Engineer: The target is an N-acetyltransferase domain-containing protein from Flavobacterium: MRLSTTTSLSPAQKEHLLQLWNTEYPEKLRYATISGLEAYLNGLAQAEHHLIEEESGKILGWAVTFLRESGTWFAIILNHTIQKQGHGRILLNRIKARHRVLNGWVIDHDNDRKSDGTSYRSPLEFYRKEGFVACPELRLETPQLSALKITWEATAKV

The starting design is an 82-residue minibinder: MPRRRPFYRVRIRSANGTVVLQNTPSLQTEDDVKEAIDYNFDRATGPVTAELDADSEGLSPESRRSLERHIRRRLRRHRRRQ

Predicted structure:
């Protein structure tokens, strides 16, 4: 597996990301075509992509940071085969090293299903263990997504 | 380059907290945002405020007016039901 950072995904990388996305996110968020994913990615200001890739080019992990509201936001997706093996922490530490504040939306329930019918488990406790704080009064609510705002701030060191 | 991708944020505030609607996987088009606004107003009880955030500068004037008009319509409907 190879860890890399890029500001622009190649066409092949976008296709591999689409496969990761449709496999690991809730089915309600899937993209039927690459065009949908590209539209989402094109809306991210100053995006930085961090990838865990197999030698084949298959993407097993993806983290993105981007600017919104003068702050840094992020998202992470891991293939289930590398989950709970420290790879989420590796990606998260990589983006923490580059930013003083990270903002995210996290699904805080287990009611969503992935495309294969298995449960999408909330990553909230993972983020709490990694130093994120929940913002319980800030929610993203749509017919497709119910999520809680989380934040992380770098500890000041002299 | 001064141009940025379209960006918007709608804030809907109630006694139970704030819902934020912004460019996310499920909110890519103006119609997606209007559907999400309706979803939240239909679920809201008690006093509600809502606004299109100042950070929506990448939004076309037409889209901004359309979203603002939609929010105003829903606020009026919600007040009548209170």
């Amino acid at each position: 597996m190879r860890l890399s950072t890029t500001t622009s995904l190649s066409p092949a990388q976008k296709e591999h990301l689409l496969q990761l996305w449709n496999t690991e996110y809730p089915e309600k968020l899937r993209y039927a075509t690459i065009s949908g994913l590209e539209a989402y990615l094109n809306g991210l200001a100053q995006a930085e992509h961090h990838l865990i890739e197999e030698e084949s080019g298959k993407i097993l992990g993806w983290a993105v940071t981007f600017l919104r509201e003068s702050g840094t936001w992020f998202a992470i997706i891991l293939n289930h085969t590398i989950q709970k093996q420290g790879h989420g922490r590796i990606l998260l530490n990589r983006i923490k090293a580059r930013h003083r504040v990270l903002n995210g939306w996290v699904i805080d329930h287990d009611n969503d299903r992935k495309s294969d019918g298995t449960s999408y488990r909330s990553p909230l406790e993972f983020y709490r263990k990694e130093g994120f704080v929940a913002c319980p009064e800030l929610r993203l609510e749509t017919p497709q997504l119910s999520a809680l705002k989380i934040t992380w701030e770098a500890t000041a060191k002299v | 380059m001064p141009r940025r991708r379209p960006f918007y944020r709608v804030r809907i505030r109630s006694a139970n907290g704030t819902v934020v609607l912004q460019n996310t996987p499920s909110l890519q088009t103006e119609d997606d945002v209007k559907e999400a606004i309706d979803y939240n107003f239909d679920r809201a009880t008690g006093p509600v405020t809502a606004e299109l955030d100042a950070d929506s500068e990448g939004l076309s004037p037409e889209s901004r007016r359309s979203l603002e008009r939609h929010i105003r319509r829903r606020l009026r409907r919600h007040r009548r039901r209170q």

Where do they meet?

Analyst: The binder's second strand pairs with the backbone of target Glu137 and Arg139. The following loop reaches target Trp21, Tyr31, Tyr40 and Arg68, the first helix lies over target Glu141 to Pro143, and binder arginines approach target Glu69. All structures and shifts in binding here come from computation, with no measurement to confirm them.

Engineer: Binder Tyr39 rests against target Glu141, Thr142 and Pro143. What does proline in place of Tyr39 do?

Analyst: Predicted binding is much weaker than for the starting design, and the variant has no reliable placement on the target. Proline probably disturbs the helix as well as removing the aromatic ring.

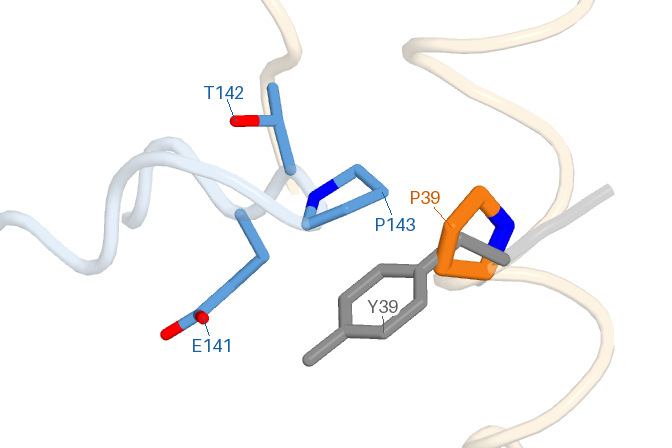
Proline in place of binder Tyr39, overlaid on the earlier pose, with the old side chain gray, the new orange, and target Glu141, Thr142 and Pro143 blue. Each close-up shows one of several predicted models, with close polar atoms joined by dashes; the description keeps to bonds found in a majority of the models.

Engineer: In the binder's loop, Pro25 touches target Trp21 and Tyr40, and its backbone hydrogen-bonds to target Tyr31. What about isoleucine in place of Pro25?

Analyst: That is expected to hurt greatly. No dependable complex emerges. Isoleucine is also nonpolar, so proline's compact shape or its restraint on the loop may be what matters.

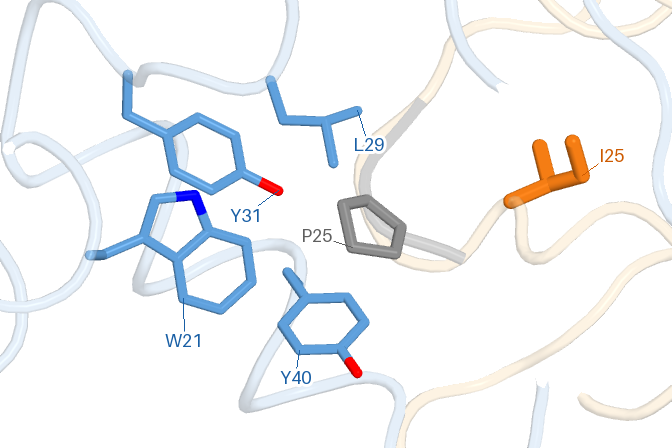
Isoleucine in place of binder Pro25, overlaid on the earlier pose beside target Trp21, Leu29, Tyr31 and Tyr40.

Engineer: Binder Leu21 grazes target Leu140, Glu141 and Thr142, while the backbone of binder Asn23 hydrogen-bonds to target Arg68. Suppose we have valine in place of Leu21 and aspartate in place of Asn23?

Analyst: Predicted binding is about the same, so neither is kept. Val21 only brushes target Glu141, and Asp23 has no lasting contact. Gains elsewhere, including a backbone bond from binder Val20 to target Glu141, may offset losses such as binder Pro25's contact with target Tyr40.

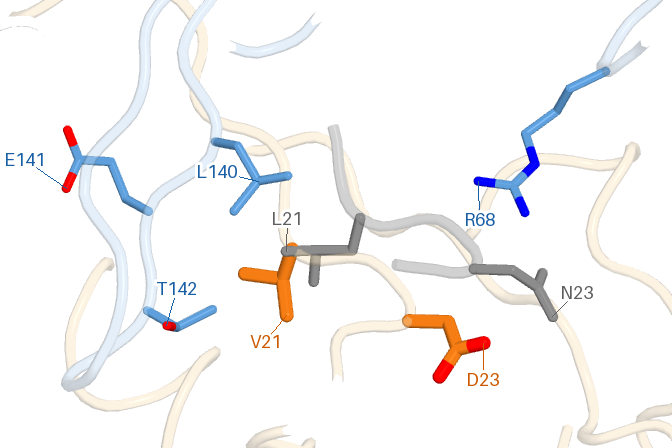
Valine and aspartate in place of binder Leu21 and Asn23, with target Arg68, Leu140, Glu141 and Thr142.

Engineer: Ala36, in the binder's helix, sits against target Thr142. How does isoleucine in place of Ala36 fare?

Analyst: Predicted binding is far weaker, and the binder's position becomes uncertain. A branched side chain probably cannot fit where the helix approaches so closely.

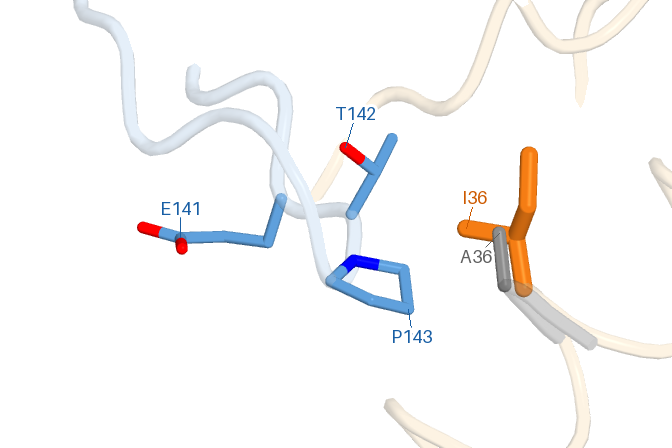
Isoleucine in place of binder Ala36, with target Glu141, Thr142 and Pro143.

Engineer: On the binder's pairing strand, Val19 contacts target Glu141. What happens with aspartate in place of Val19?

Analyst: It is expected to hurt badly, leaving no trustworthy pose. Aspartate favors strands less than valine does, and its charge would likely repel that glutamate.

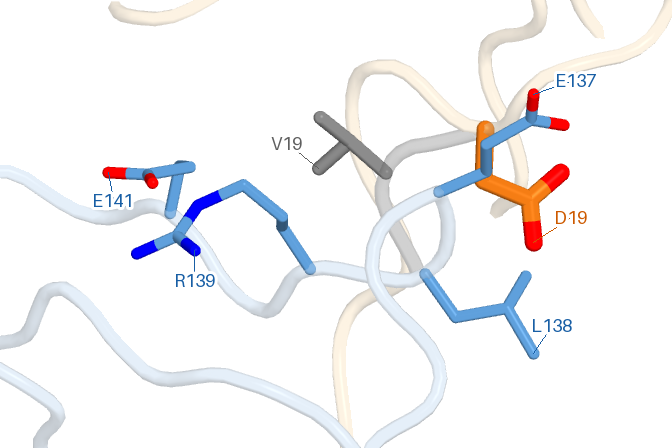
Aspartate in place of binder Val19, overlaid on the earlier pose near target Glu137, Leu138, Arg139 and Glu141.

Engineer: Just before that strand, binder Gly17 scarcely reaches target Glu137. And serine in place of Gly17?

Analyst: Predicted binding is much stronger, and this variant becomes the working design. Ser17 settles against target Glu137, although binder Thr18 loses contact with target Leu138. Serine may add contact surface while steadying the entry to the strand.

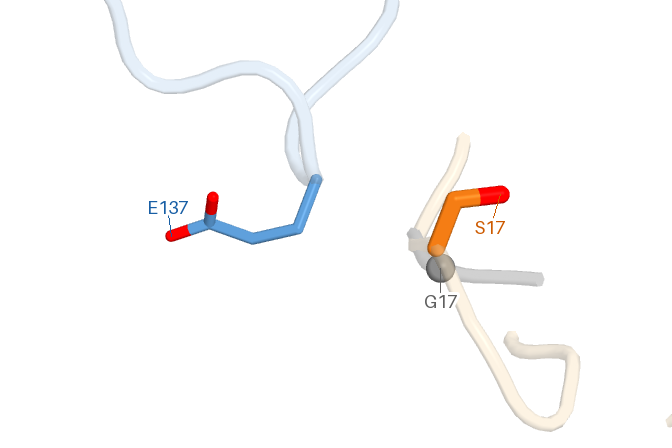
Serine in place of binder Gly17, with target Glu137.

Engineer: Binder Val19 touches target Glu141, and binder Glu35, in the helix, touches target Pro143. What of isoleucine in place of Val19 with arginine in place of Glu35?

Analyst: Together they are expected to hurt, so the working design stands. Ile19 keeps its contact, but Arg35 makes no stable one. Binder Gln22 gains contact with target Trp105, while binder Arg43 loses its salt bridge to target Glu141. The losses may explain the result, though neither mutation can be blamed alone.

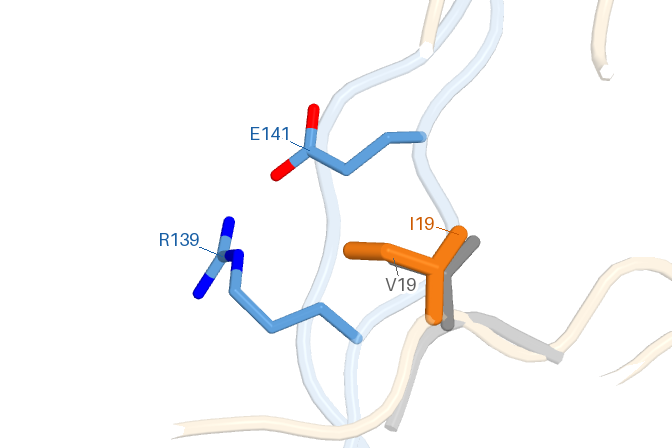
Isoleucine in place of binder Val19, with target Arg139 and Glu141.

Engineer: Back at the binder alanine facing target Thr142, what does histidine in place of Ala36 give?

Analyst: Much weaker predicted binding, with no convincing arrangement of the two chains. Histidine and isoleucine differ chemically but are both larger than alanine, which suggests a lack of room.

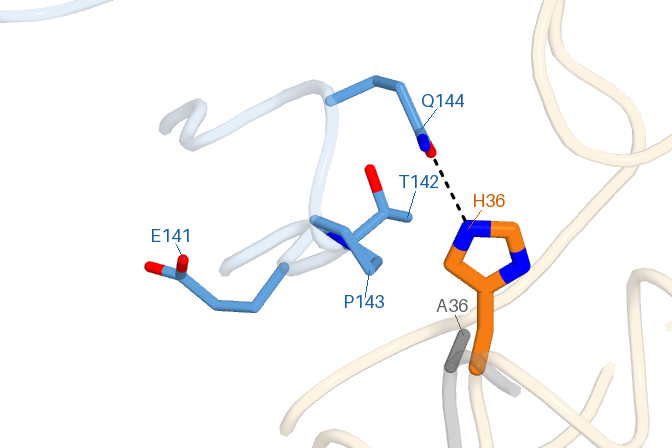
Histidine in place of binder Ala36, with target Glu141 through Gln144.

Engineer: And lysine in place of Pro25, where the binder lies against target Trp21 and Tyr40?

Analyst: This mutation is expected to hurt severely, and the pose is unresolved. As with isoleucine, the loop probably misses proline's shape, and lysine also brings a charge to an aromatic patch.

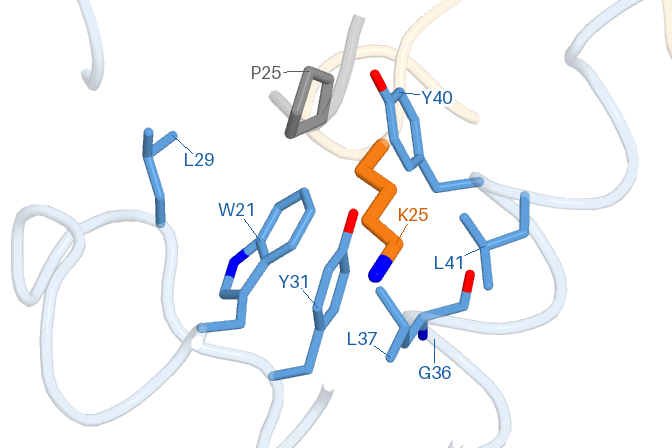
Lysine in place of binder Pro25, overlaid on the earlier pose among target residues including Trp21, Tyr31 and Tyr40.

Engineer: Binder Tyr39 covers target Glu141 to Pro143, and binder Arg43 forms a salt bridge with that glutamate. How about histidine in place of Tyr39 and valine in place of Arg43?

Analyst: For the pair, predicted binding is far weaker. His39 retains target Thr142 and Pro143, but neither new residue holds Glu141, and binder Ser17 slips from target Glu137. Reduced coverage of Glu141 is a plausible cause, though the two mutations' effects cannot be separated.

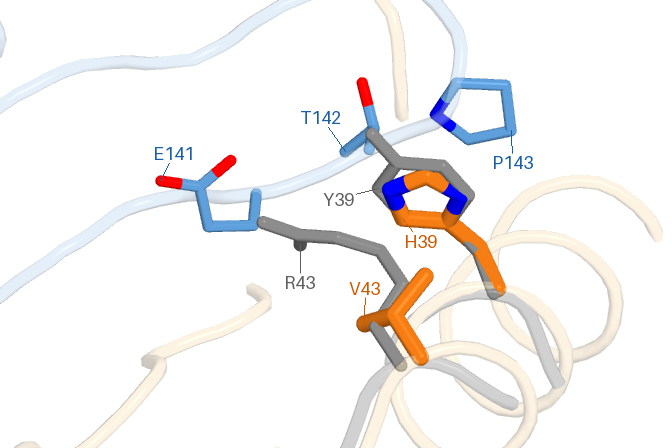
Histidine and valine in place of binder Tyr39 and Arg43, with target Glu141, Thr142 and Pro143.

Engineer: Binder Leu21 only skims target Leu140 to Thr142. What follows from phenylalanine in place of Leu21?

Analyst: It is expected to hurt a great deal. No reliable complex is found. Such light contacts explain little, but the larger ring might crowd the interface or the binder's own fold.

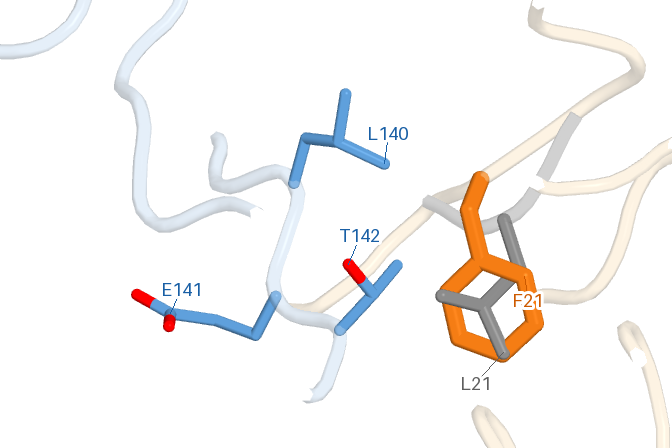
Phenylalanine in place of binder Leu21, overlaid on the earlier pose by target Leu140, Glu141 and Thr142.

Engineer: At that same lightly touching position, what about aspartate in place of Leu21?

Analyst: Predicted binding is again much weaker. Asp21 gains a salt bridge to target Arg68, yet binder Ser17 and Thr18 let go of target Glu137, and binder Val19 leaves target Glu141. The charge may pull the strand out of position. Since valine was tolerated in a double mutation, a modest aliphatic side chain seems to suit this spot.

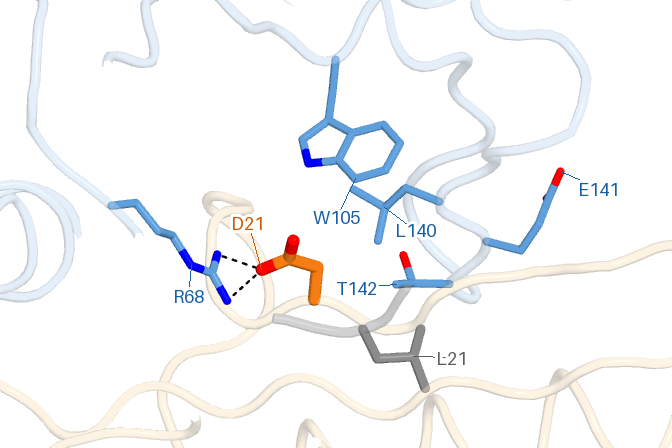
Aspartate in place of binder Leu21, with target Arg68, Trp105 and Leu140 through Thr142.

Engineer: Binder Asn23 bonds to target Arg68 through its backbone. What is predicted for serine in place of Asn23?

Analyst: Serine is expected to hurt considerably. The backbone bond survives, binder Gln22 gains contact with target Trp105, and binder Ser17 loses target Glu137. These small shifts do not readily explain so large an effect.

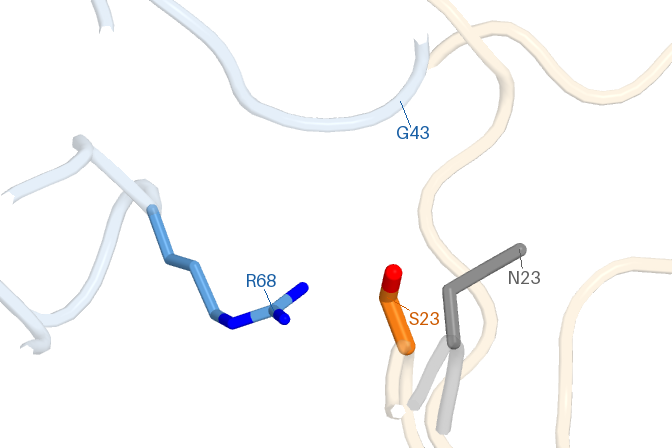
Serine in place of binder Asn23, with target Gly43 and Arg68.

Engineer: Further along the loop, binder Gln28 leans on target Tyr40. What does glutamate in place of Gln28 do?

Analyst: Predicted binding is essentially unchanged, and glutamine stays. Glu28 instead touches and hydrogen-bonds to target Tyr31. Binder Arg5 gains a bond to target Ala39's backbone, while binder Ser26 loses one to target Thr142, so the exchanges may cancel.

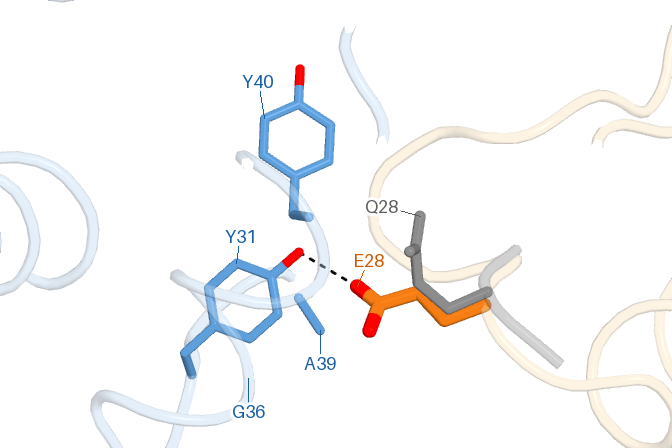
Glutamate in place of binder Gln28, with target Tyr31, Gly36, Ala39 and Tyr40.

Engineer: In the working design, binder loop residues Arg5 and Asp55 have no persistent target contacts. What about proline in place of Arg5 plus serine in place of Asp55?

Analyst: Predicted binding is stronger, and both join Ser17 in the working design. Pro5 rests on target Gly43, and Ser55 touches and hydrogen-bonds to target Glu69, although binder Ser26 and Leu27 lose target Thr142. Asp55 lay near that glutamate in the starting design, so relief of repulsion may contribute, but either mutation could be responsible.

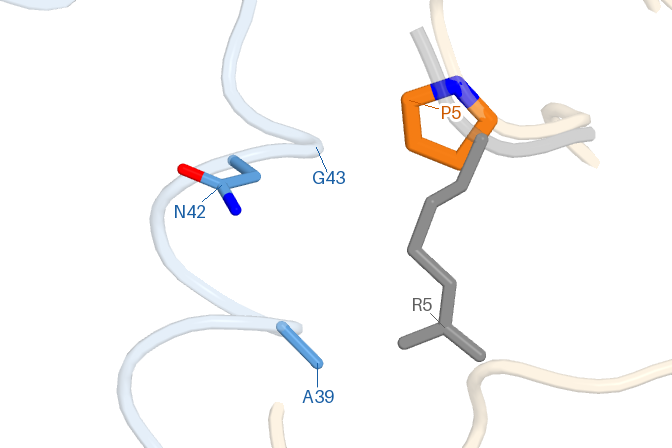
Proline in place of binder Arg5, with target Ala39, Asn42 and Gly43.

Engineer: Returning to the binder's backbone bond with target Arg68, how does tyrosine in place of Asn23 compare?

Analyst: It is expected to make little difference and is not carried forward. Tyr23 keeps that bond, contacts target Tyr40, Gly43 and Arg68, and hydrogen-bonds to the backbone of target Ala39 and Tyr40. However, binder Ser17 loses target Glu137, and binder Pro25 loses its bond to target Tyr31, perhaps cancelling the gains.

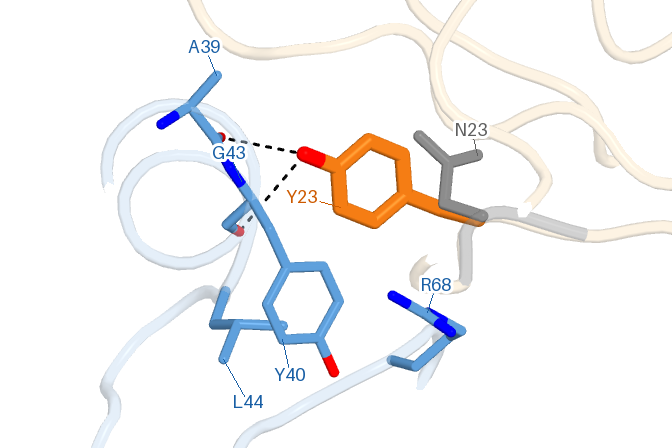
Tyrosine in place of binder Asn23, with target Ala39, Tyr40, Gly43, Leu44 and Arg68.

Engineer: Binder loop residue Arg9 lies against target Glu69 and forms a salt bridge with it. What happens with alanine in place of Arg9?

Analyst: That is expected to help, and Ala9 enters the working design. It hardly reaches Glu69, but binder Arg11 takes up the salt bridge. Binder Gln22 gains hydrogen bonds to target Arg68 and Glu69 while losing its packing against target Trp105. Removing the long side chain may let these neighbors settle more favorably.

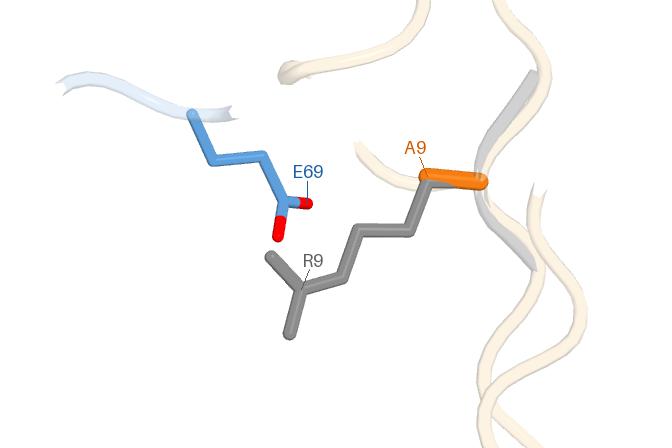
Alanine in place of binder Arg9, with target Glu69.

Engineer: What about phenylalanine in place of Tyr39, the binder ring spanning target Glu141 to Pro143?

Analyst: Predicted binding holds roughly level, so tyrosine remains. Phe39 makes the same contacts, suggesting that the ring does the work and the hydroxyl adds little.

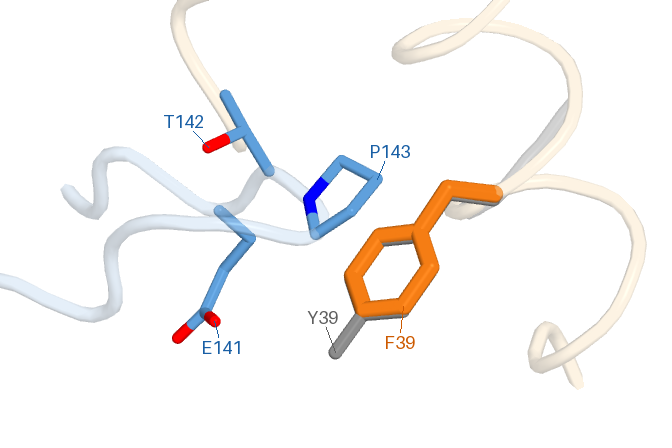
Phenylalanine in place of binder Tyr39, with target Glu141, Thr142 and Pro143.

Engineer: Which design comes out best overall?

Analyst: The one carrying Pro5, Ala9, Ser17 and Ser55, whose predicted binding is much stronger than the starting design's: MPRRPPFYAVRIRSANSTVVLQNTPSLQTEDDVKEAIDYNFDRATGPVTAELDASSEGLSPESRRSLERHIRRRLRRHRRRQ

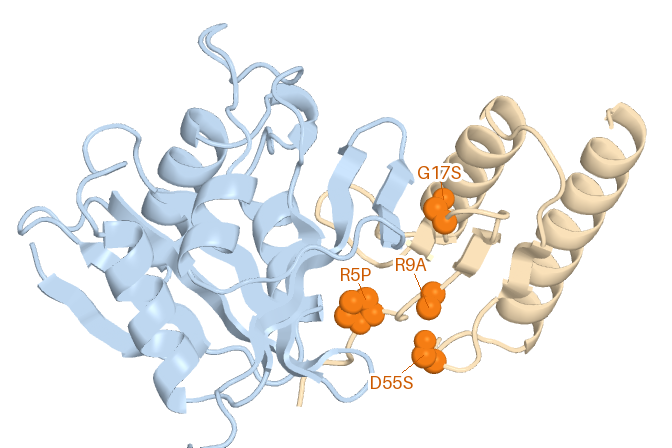
The whole final complex, with the target pale blue, the binder pale orange, and side chains that differ from the start as orange spheres.

Engineer: So what does this target want from a binder?

Analyst: The predictions favor a strand that pairs through binder Thr18 and Val20 with target Glu137 and Arg139, with Val20 also against target Trp105. Serine suits binder position 17, and modest aliphatic side chains suit 19 and 21. In the binder's loop, they favor Pro25 against target Trp21 and Tyr40. In its helix, they favor a small Ala36 and tyrosine or phenylalanine at 39, covering target Glu141 to Pro143.

Around target Glu69, the favored arrangement has binder Arg11 supplying the charge, Gln22 and Ser55 supplying hydrogen bonds, and a short side chain at 9, though Ser55 is supported only together with Pro5. Binder position 23 accepts asparagine or tyrosine beside target Arg68.

On the binder, the predictions argue against aspartate at 19 or 21, phenylalanine at 21, serine at 23, bulk at 36, proline at 39, and replacing Pro25. An added salt bridge or extra contacts are not expected to help reliably when the strand's contacts with the target loosen in exchange.